# Designing a nanobody against ribonuclease P protein

The target is the ribonuclease P protein component from Thermotogae.

Target sequence: MTESFTRRERLRLRRDFLLIFKEGKSLQNEYFVVLFRKNGLDYSRLGIVVKRKFGKATRRNKLKRWVREIFRRNKGVIPKGFDIVVIPRKKLSEEFERVDFWTVREKLLNLLKRIEG

Starting nanobody, numbered sequentially along the chain: EVQLLESGGGEVQPGGSLRLSCAASGFTVSSYWMSWYRQAPGKQREWVSVIANFGFILYAESVKGRFTISRDNAKNTLYLQMSSLRAEDTAVYYCARGPQGGNIRAVESWGQGTLVTVKP

Co-folded model of the target and the binder:
């Protein structure tokens, strides 16, 4: 599996987000909510939703970069064929200045590898 | 023990407004997916709106722009503000507790319901 994150792997269309909310499943821990739904493709697509309450734009963009990096580098353990939305929770917002990338990676991957149809 | 107690139903004229409340006990409303459903006479129970534990909100197309779901964490209460009411909104309205994870559309607990009647 490559470590790329291509345009086709981005979940961008509003319709795709609505389908996940209407028909999908969720997993969560203290830092993240992960929503997912089978997509019928041979690869997974990733959307990231960070509310303005999470922080300033630089903080929100930093988290988005981390989530994309985690997805890109760990495709081997992330199930294929899903539309996936990653949403940070309030506790991560409160602790973001104190956590490191590896802690965030472990919390997110614990959810992503549990995705199932 | 999980309990959901709806209130605020009643009779209104078309174009009127009502605010439904759902007082919750035995759990924290902000930790769960919380929904409103309704059931018109002779019809299947249908989803109206949801507020996710992380704050995302969705509405059924038939009520979008007219209804507003919200919650008050201090009172542990879910609300449905209904405006521009129509005869087809006549139904028993149910508060529903969804899961913390798993099937987003699953309902784990139901309230008893509150009747909203919009006169023709």
């Amino acid at each position: 599996m490559t470590e790329s994150f291509t345009r086709r792997e981005r979940l961008r269309l509003r319709r795709d987000f609505l389908l996940i909310f209407k028909e999908g499943k969720s997993l969560q821990n203290e830092y993240f909510v992960v929503l997912f739904r089978k997509n019928g493709l041979d690869y997974s697509r990733l959307g990231i939703v960070v509310k303005r309450k999470f922080g300033k734009a630089t903080r929100r963009n930093k988290l988005k970069r981390w989530v994309r990096e985690i997805f890109r580098r760990n495709k081997g353990v992330i199930p294929k064929g899903f539309d996936i939305v990653v949403i940070p929770r309030k506790k991560l917002s409160e602790e973001f200045e104190r956590v490191d990338f590896w802690t965030v990676r472990e919390k997110l991957l614990n959810l992503l590898k549990r995705i199932e149809g | 023990e999980v309990q959901l107690l709806e209130s605020g139903g009643g009779e209104v004229q078309p174009g009127g407004s009502l605010r439904l409340s759902c007082a919750a006990s035995g759990f924290t409303v902000s930790s769960y997916w919380m929904s409103w459903y309704r059931q018109a006479p002779g019809k299947q129970r249908e989803w109206v709106s949801v507020i996710a534990n992380f704050g995302f909100i969705l509405y059924a197309e038939s009520v979008k722009g007219r209804f507003t779901i919200s919650r008050d964490n201090a009172k542990n209460t879910l609300y449905l503000q209904m405006s521009s009411l129509r005869a087809e909104d006549t139904a028993v309205y149910y508060c529903a507790r969804g899961p913390q994870g798993g099937n987003i559309r699953a309902v784990e607990s139901w309230g008893q319901g509150t009747l909203v009647t919009v006169k023709p």

All structures and changes in binding described here are computed, not measured.

## CDR2 and CDR3

Is the F54D/G101E variant predicted to bind better than the starting template?

Result: No, it is a poorer binder in the model. Phe54 in CDR2 lies against target Val33, Leu35 and Ile87, while Gly101 in CDR3 grazes target Ser26. The variant has no reliable pose, but aspartate plausibly suits that hydrophobic patch badly.

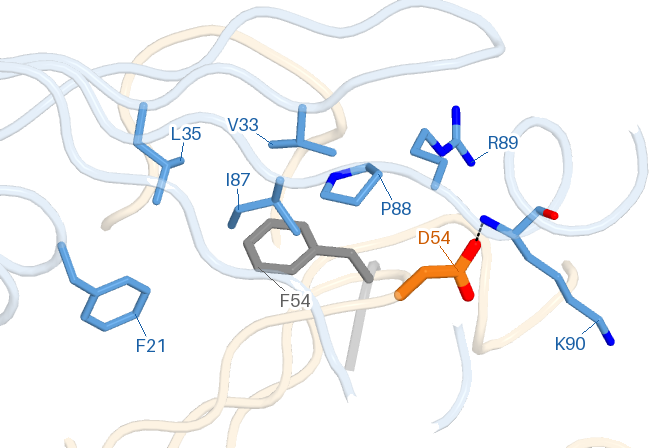
F54D near target Val33, Leu35 and Ile87, with the old side chain gray, the new one orange and target residues blue. Dashes in these pictures mark polar contacts in a single prediction; the text follows the consensus of the predictions, so the two can differ.

What is F54T/N103P likely to do to binding?

Result: Likely nothing, by prediction, so the template stays. Thr54 keeps target Val33 and Ile87, and the binder's Ile104 picks up target Leu35, perhaps compensating for the lost ring. Pro103 in CDR3, like asparagine, only brushes target Gly24 and Lys25.

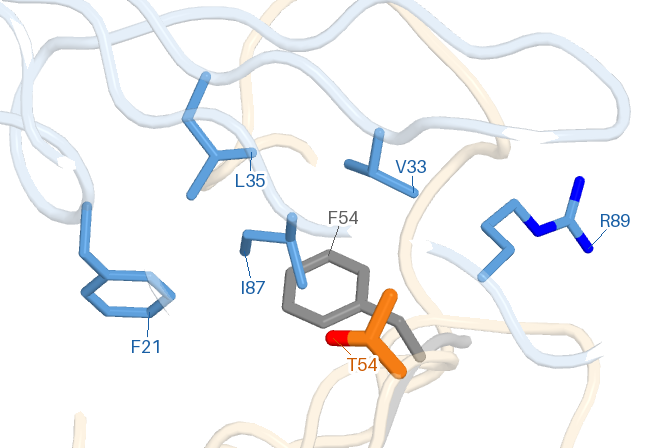
F54T near target Val33, Leu35 and Ile87.

How does G101E alone affect binding strength?

Result: Predicted binding strength increases, and this variant becomes the template. Where glycine offered almost nothing, Glu101 rests on target Leu27, hydrogen-bonds to the backbone of target Gln28 and forms a salt bridge with target Arg114. Both its reach and its negative charge appear useful.

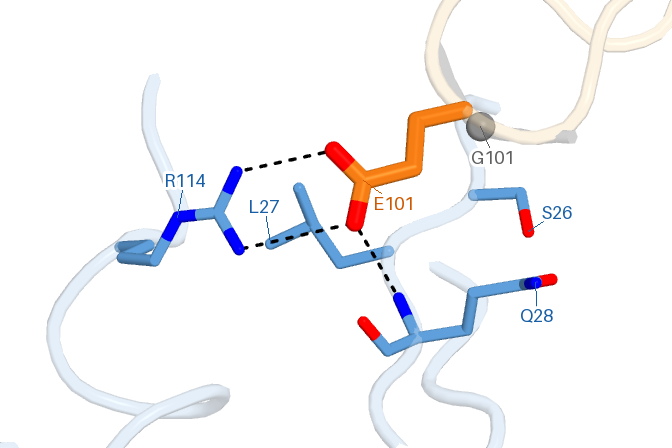
G101E with target Leu27, Gln28 and Arg114.

Does N53S/F54L leave the nanobody binding the target better or worse than the template?

Result: Worse, by prediction. In CDR2, the shorter Ser53 loses asparagine's hydrogen bond to target Gln28. Leu54 gives up target Leu35, although its backbone bonds to target Lys51. Either mutation could be responsible.

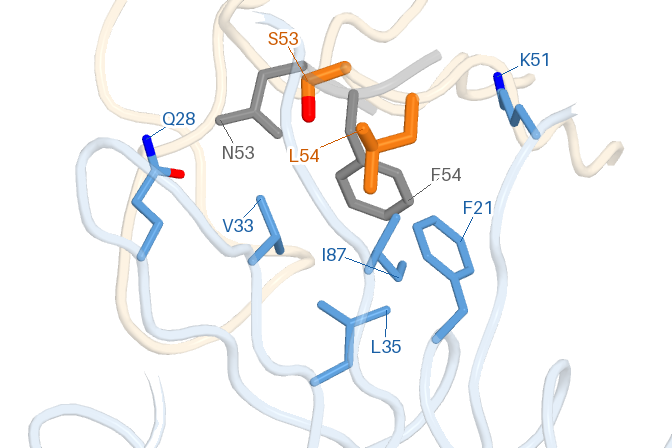
N53S/F54L with target Gln28, Leu35 and Lys51.

True or false: Q100H/E101Y/G102E binds less tightly than the template?

Result: True, it is predicted to bind far less tightly, with no dependable pose. Gln100 makes only light contact, but Tyr101 cannot keep the salt bridge to target Arg114. Glu102 may also crowd the spot where Gly102 pairs its backbone with that of target Ser26.

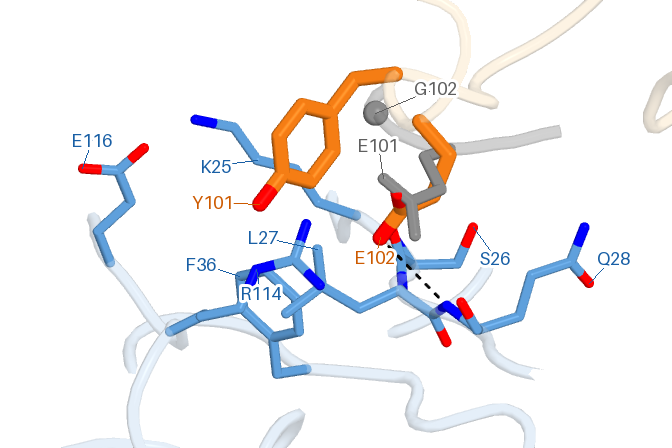
E101Y/G102E near target Ser26, Leu27 and Arg114.

Is E101G/I104Q a better binder than the template?

Result: No, it is computed to be far poorer, and its placement is uncertain. Gly101 undoes the earlier gain. Gln104 puts a polar amide where isoleucine nestles against target Phe21, Gly24 and Lys25, probably adding to the cost.

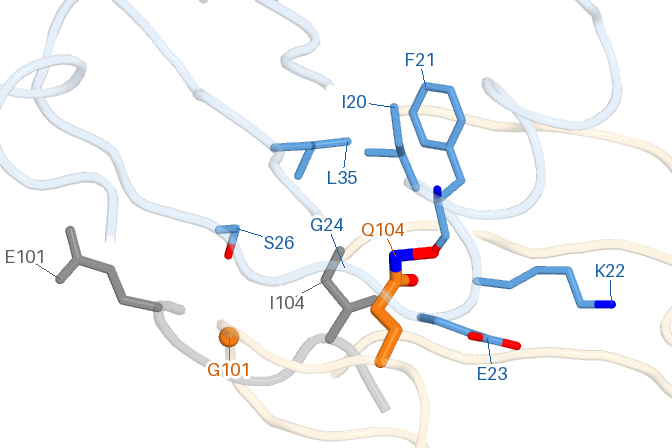
E101G/I104Q near target Phe21, Gly24 and Ser26.

What is F54D/Q100S/N103P likely to do to binding?

Result: Likely diminish it greatly, according to the model. Asp54 leaves the hydrophobic patch and merely skims target Lys51 and Lys53. Ser100 gains a backbone hydrogen bond to target Gln28, and Pro103 stays peripheral, so lost packing at binder position 54 is the likeliest cause.

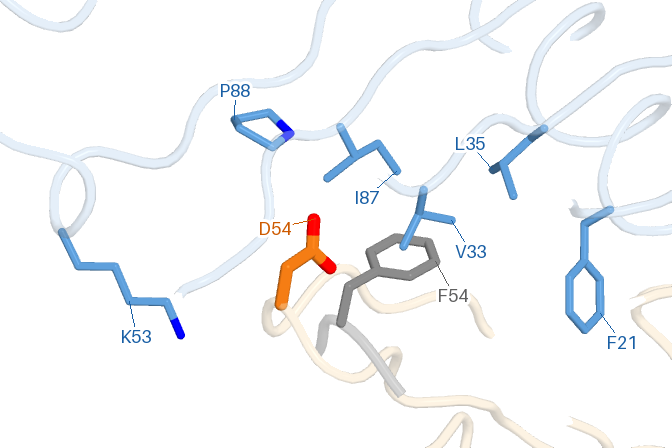
F54D with target Val33, Leu35, Lys53 and Ile87.

What is the impact of N53D/L58K/G102K on binding strength?

Result: Predicted strength decreases sharply, and no clear pose emerges. Lys58 brings charge to where CDR2's leucine covers target Leu18 and Phe21. Asp53 alters the hydrogen-bond partner of target Gln28, and Lys102 adds bulk at the backbone pairing. Any of these might hurt.

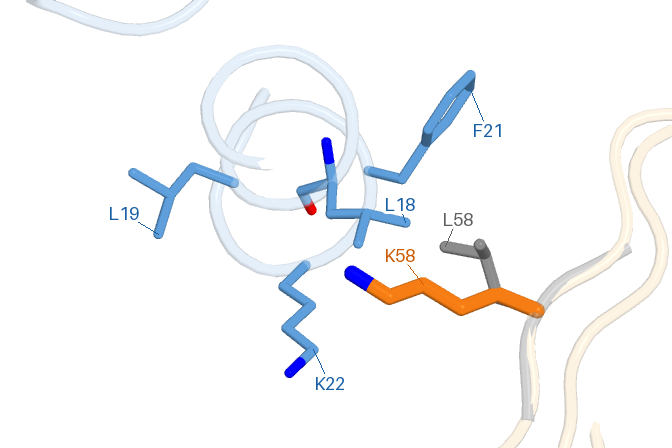
L58K, laid onto the template's pose, near target Leu18 and Phe21.

## CDR1 and neighbouring CDR2

With W33T/F54L, does the nanobody bind the target better or worse than the template does?

Result: Much worse in the model, which cannot place the variant with confidence. Trp33 in CDR1 and Phe54 both touch target Leu35, so shrinking them together may leave that hydrophobic surface poorly covered.

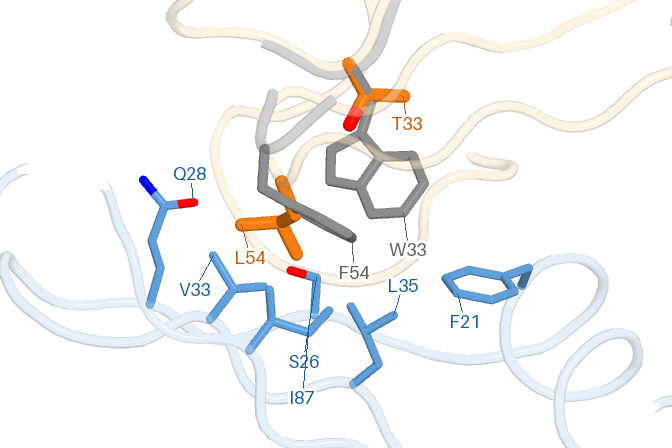
W33T/F54L, laid onto the template's pose, near target Val33, Leu35 and Ile87.

True or false: S31D/W33F/N53Q binds less tightly than the template?

Result: False; it is predicted to bind more tightly and becomes the template. Ser31 had no stable partner, whereas Asp31 forms a salt bridge with target Arg89. Phe33 keeps target Leu35 and adds target Phe21. Gln53 loses the bond to target Gln28, and the binder's Phe54 trades target Val33 for Val49. The charge pair and the ring's fit may both help, but neither is tested alone.

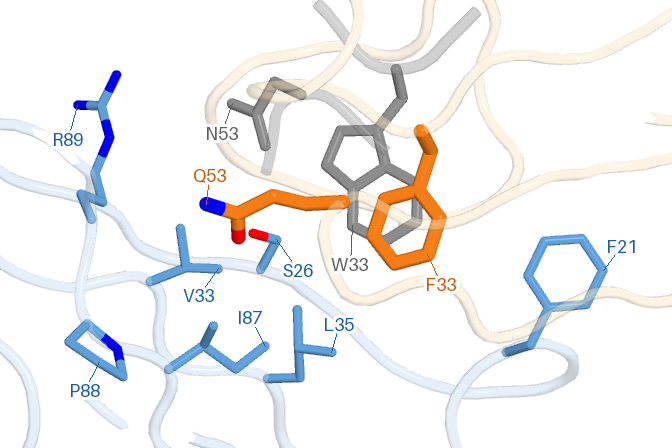
W33F/N53Q with target Phe21, Val33, Leu35 and Ile87.

## The loops along the target's helix and strands

Is E101D/G102Y a better binder than this template?

Result: No, it is predicted to be far poorer, without a trustworthy pose. Asp101 keeps the charge but may be too short to reach target Arg114. The large Tyr102 may disrupt backbone pairing with target Ser26.

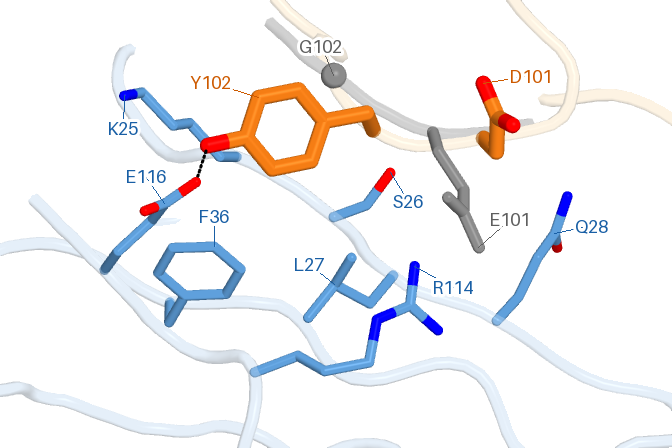
E101D/G102Y near target Ser26, Leu27 and Arg114.

What is F56L/N103H likely to do to binding?

Result: It is predicted to enhance it, and both mutations join the template. Leu56 in CDR2 keeps target Leu18 but releases target Arg14. His103 settles against target Lys25, which asparagine hardly reached, and the binder's Ser30 gains a hydrogen bond to target Lys53. These additions may outweigh the lost contact.

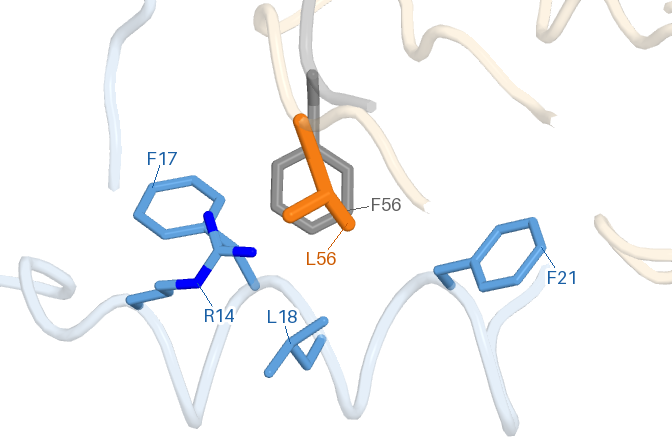
F56L with target Arg14 and Leu18.

How does D31N/E101H affect binding strength?

Result: Computed strength decreases. Asn31 still hydrogen-bonds to target Arg89, and His101 lies against target Leu27 and Gln28, but both salt bridges disappear, along with some contacts elsewhere. Polar contact alone seems a weak substitute for charge pairing.

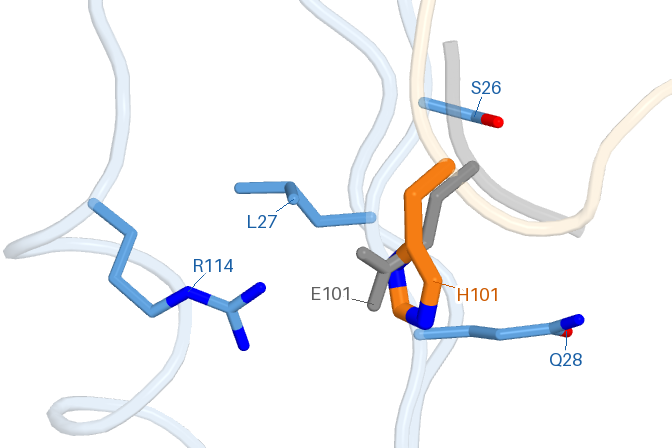
E101H with target Leu27, Gln28 and Arg114.

Does the L58F/P99S/G102S variant hold the target better or worse than the template does?

Result: Far worse, by prediction. Phe58 adds target Arg14 and Phe17 to leucine's contacts, Ser99 stays marginal, and Ser102 retains the backbone bond to target Ser26. The binder's Ser30, Phe54 and Leu56 lose target Lys53, Phe17 and Leu18, respectively. With other contacts gained, these changes do not readily explain so large a drop.

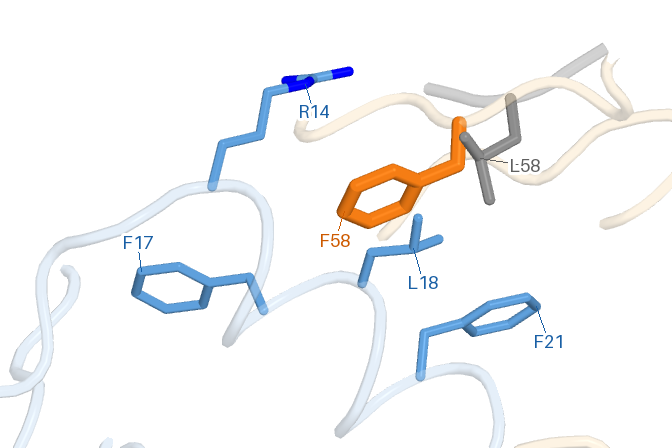
L58F with target Arg14, Phe17, Leu18 and Phe21.

True or false: I104D binds less tightly than the template?

Result: True, it is expected to bind far less tightly, and no convincing pose is found. Ile104 fits among target Ile20, Phe21, Gly24, Lys25 and Leu35, sharing a backbone hydrogen bond with that glycine. Aspartate probably sacrifices this packing and pays to bury a charge.

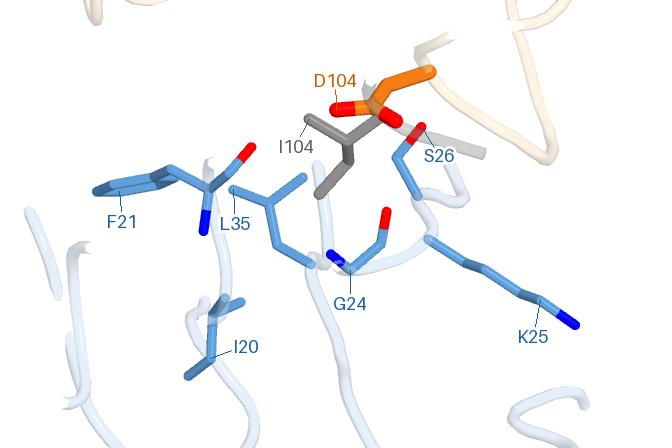
I104D near target Ile20, Phe21, Gly24 and Leu35.

Is F54M/L58F/R105L a better binder than the template?

Result: No, it is modelled as poorer. Flexible Met54 keeps target Ile87 and gains target Val33, but loses target Phe17, Leu35 and Val49. Phe58 adds target Phe17, while Leu105 in CDR3 preserves arginine's contacts with target Phe21 and Lys22. The pose also shifts, so thinner packing at binder position 54 is only one possible cause.

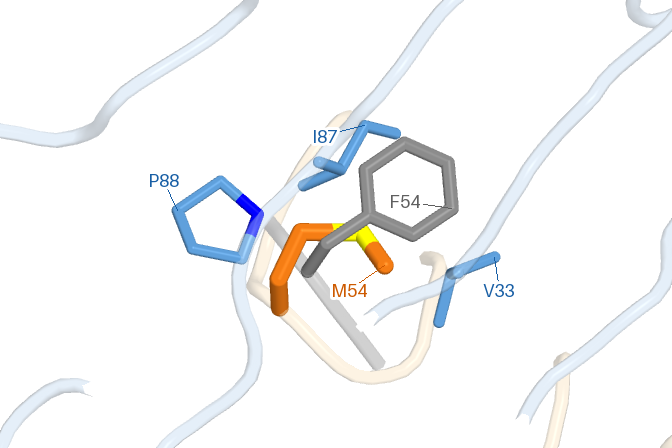
F54M near target Val33, Ile87 and Pro88, with the template laid onto the variant's pose.

## The whole interface

The best design carries S31D/W33F/N53Q/F56L/G101E/N103H. It is predicted to bind far better than the starting nanobody, with moderate confidence in its modelled interface.

Final sequence: EVQLLESGGGEVQPGGSLRLSCAASGFTVSDYFMSWYRQAPGKQREWVSVIAQFGLILYAESVKGRFTISRDNAKNTLYLQMSSLRAEDTAVYYCARGPQEGHIRAVESWGQGTLVTVKP

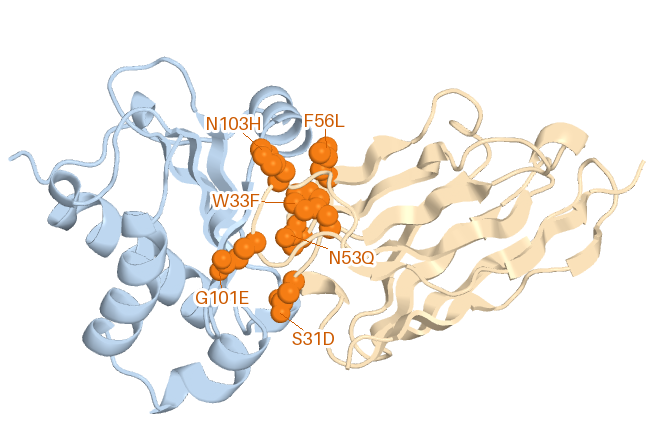
The final complex, with the target pale blue, the binder pale orange and mutated side chains as orange spheres.

The predictions favor a hydrophobic core in which binder Phe33, Phe54, Leu56, Leu58 and Ile104 cover the target's helix residues Phe17, Leu18 and Phe21 and strand residues Leu35, Val49 and Ile87. Larger is not always better: Phe33 and Leu56 both replace bulkier residues.

Around that core, they favor acidic side chains facing arginines, with binder Glu101 at target Arg114 and, less certainly, binder Asp31 at target Arg89. They also favor CDR3 backbone bonds from Gly102 and Ile104 to target Ser26 and Gly24.

They argue against aspartate at binder position 104. On evidence from combined mutations only, they also discourage aspartate at 54 and replacing the binder's Leu58, Glu101 or Gly102.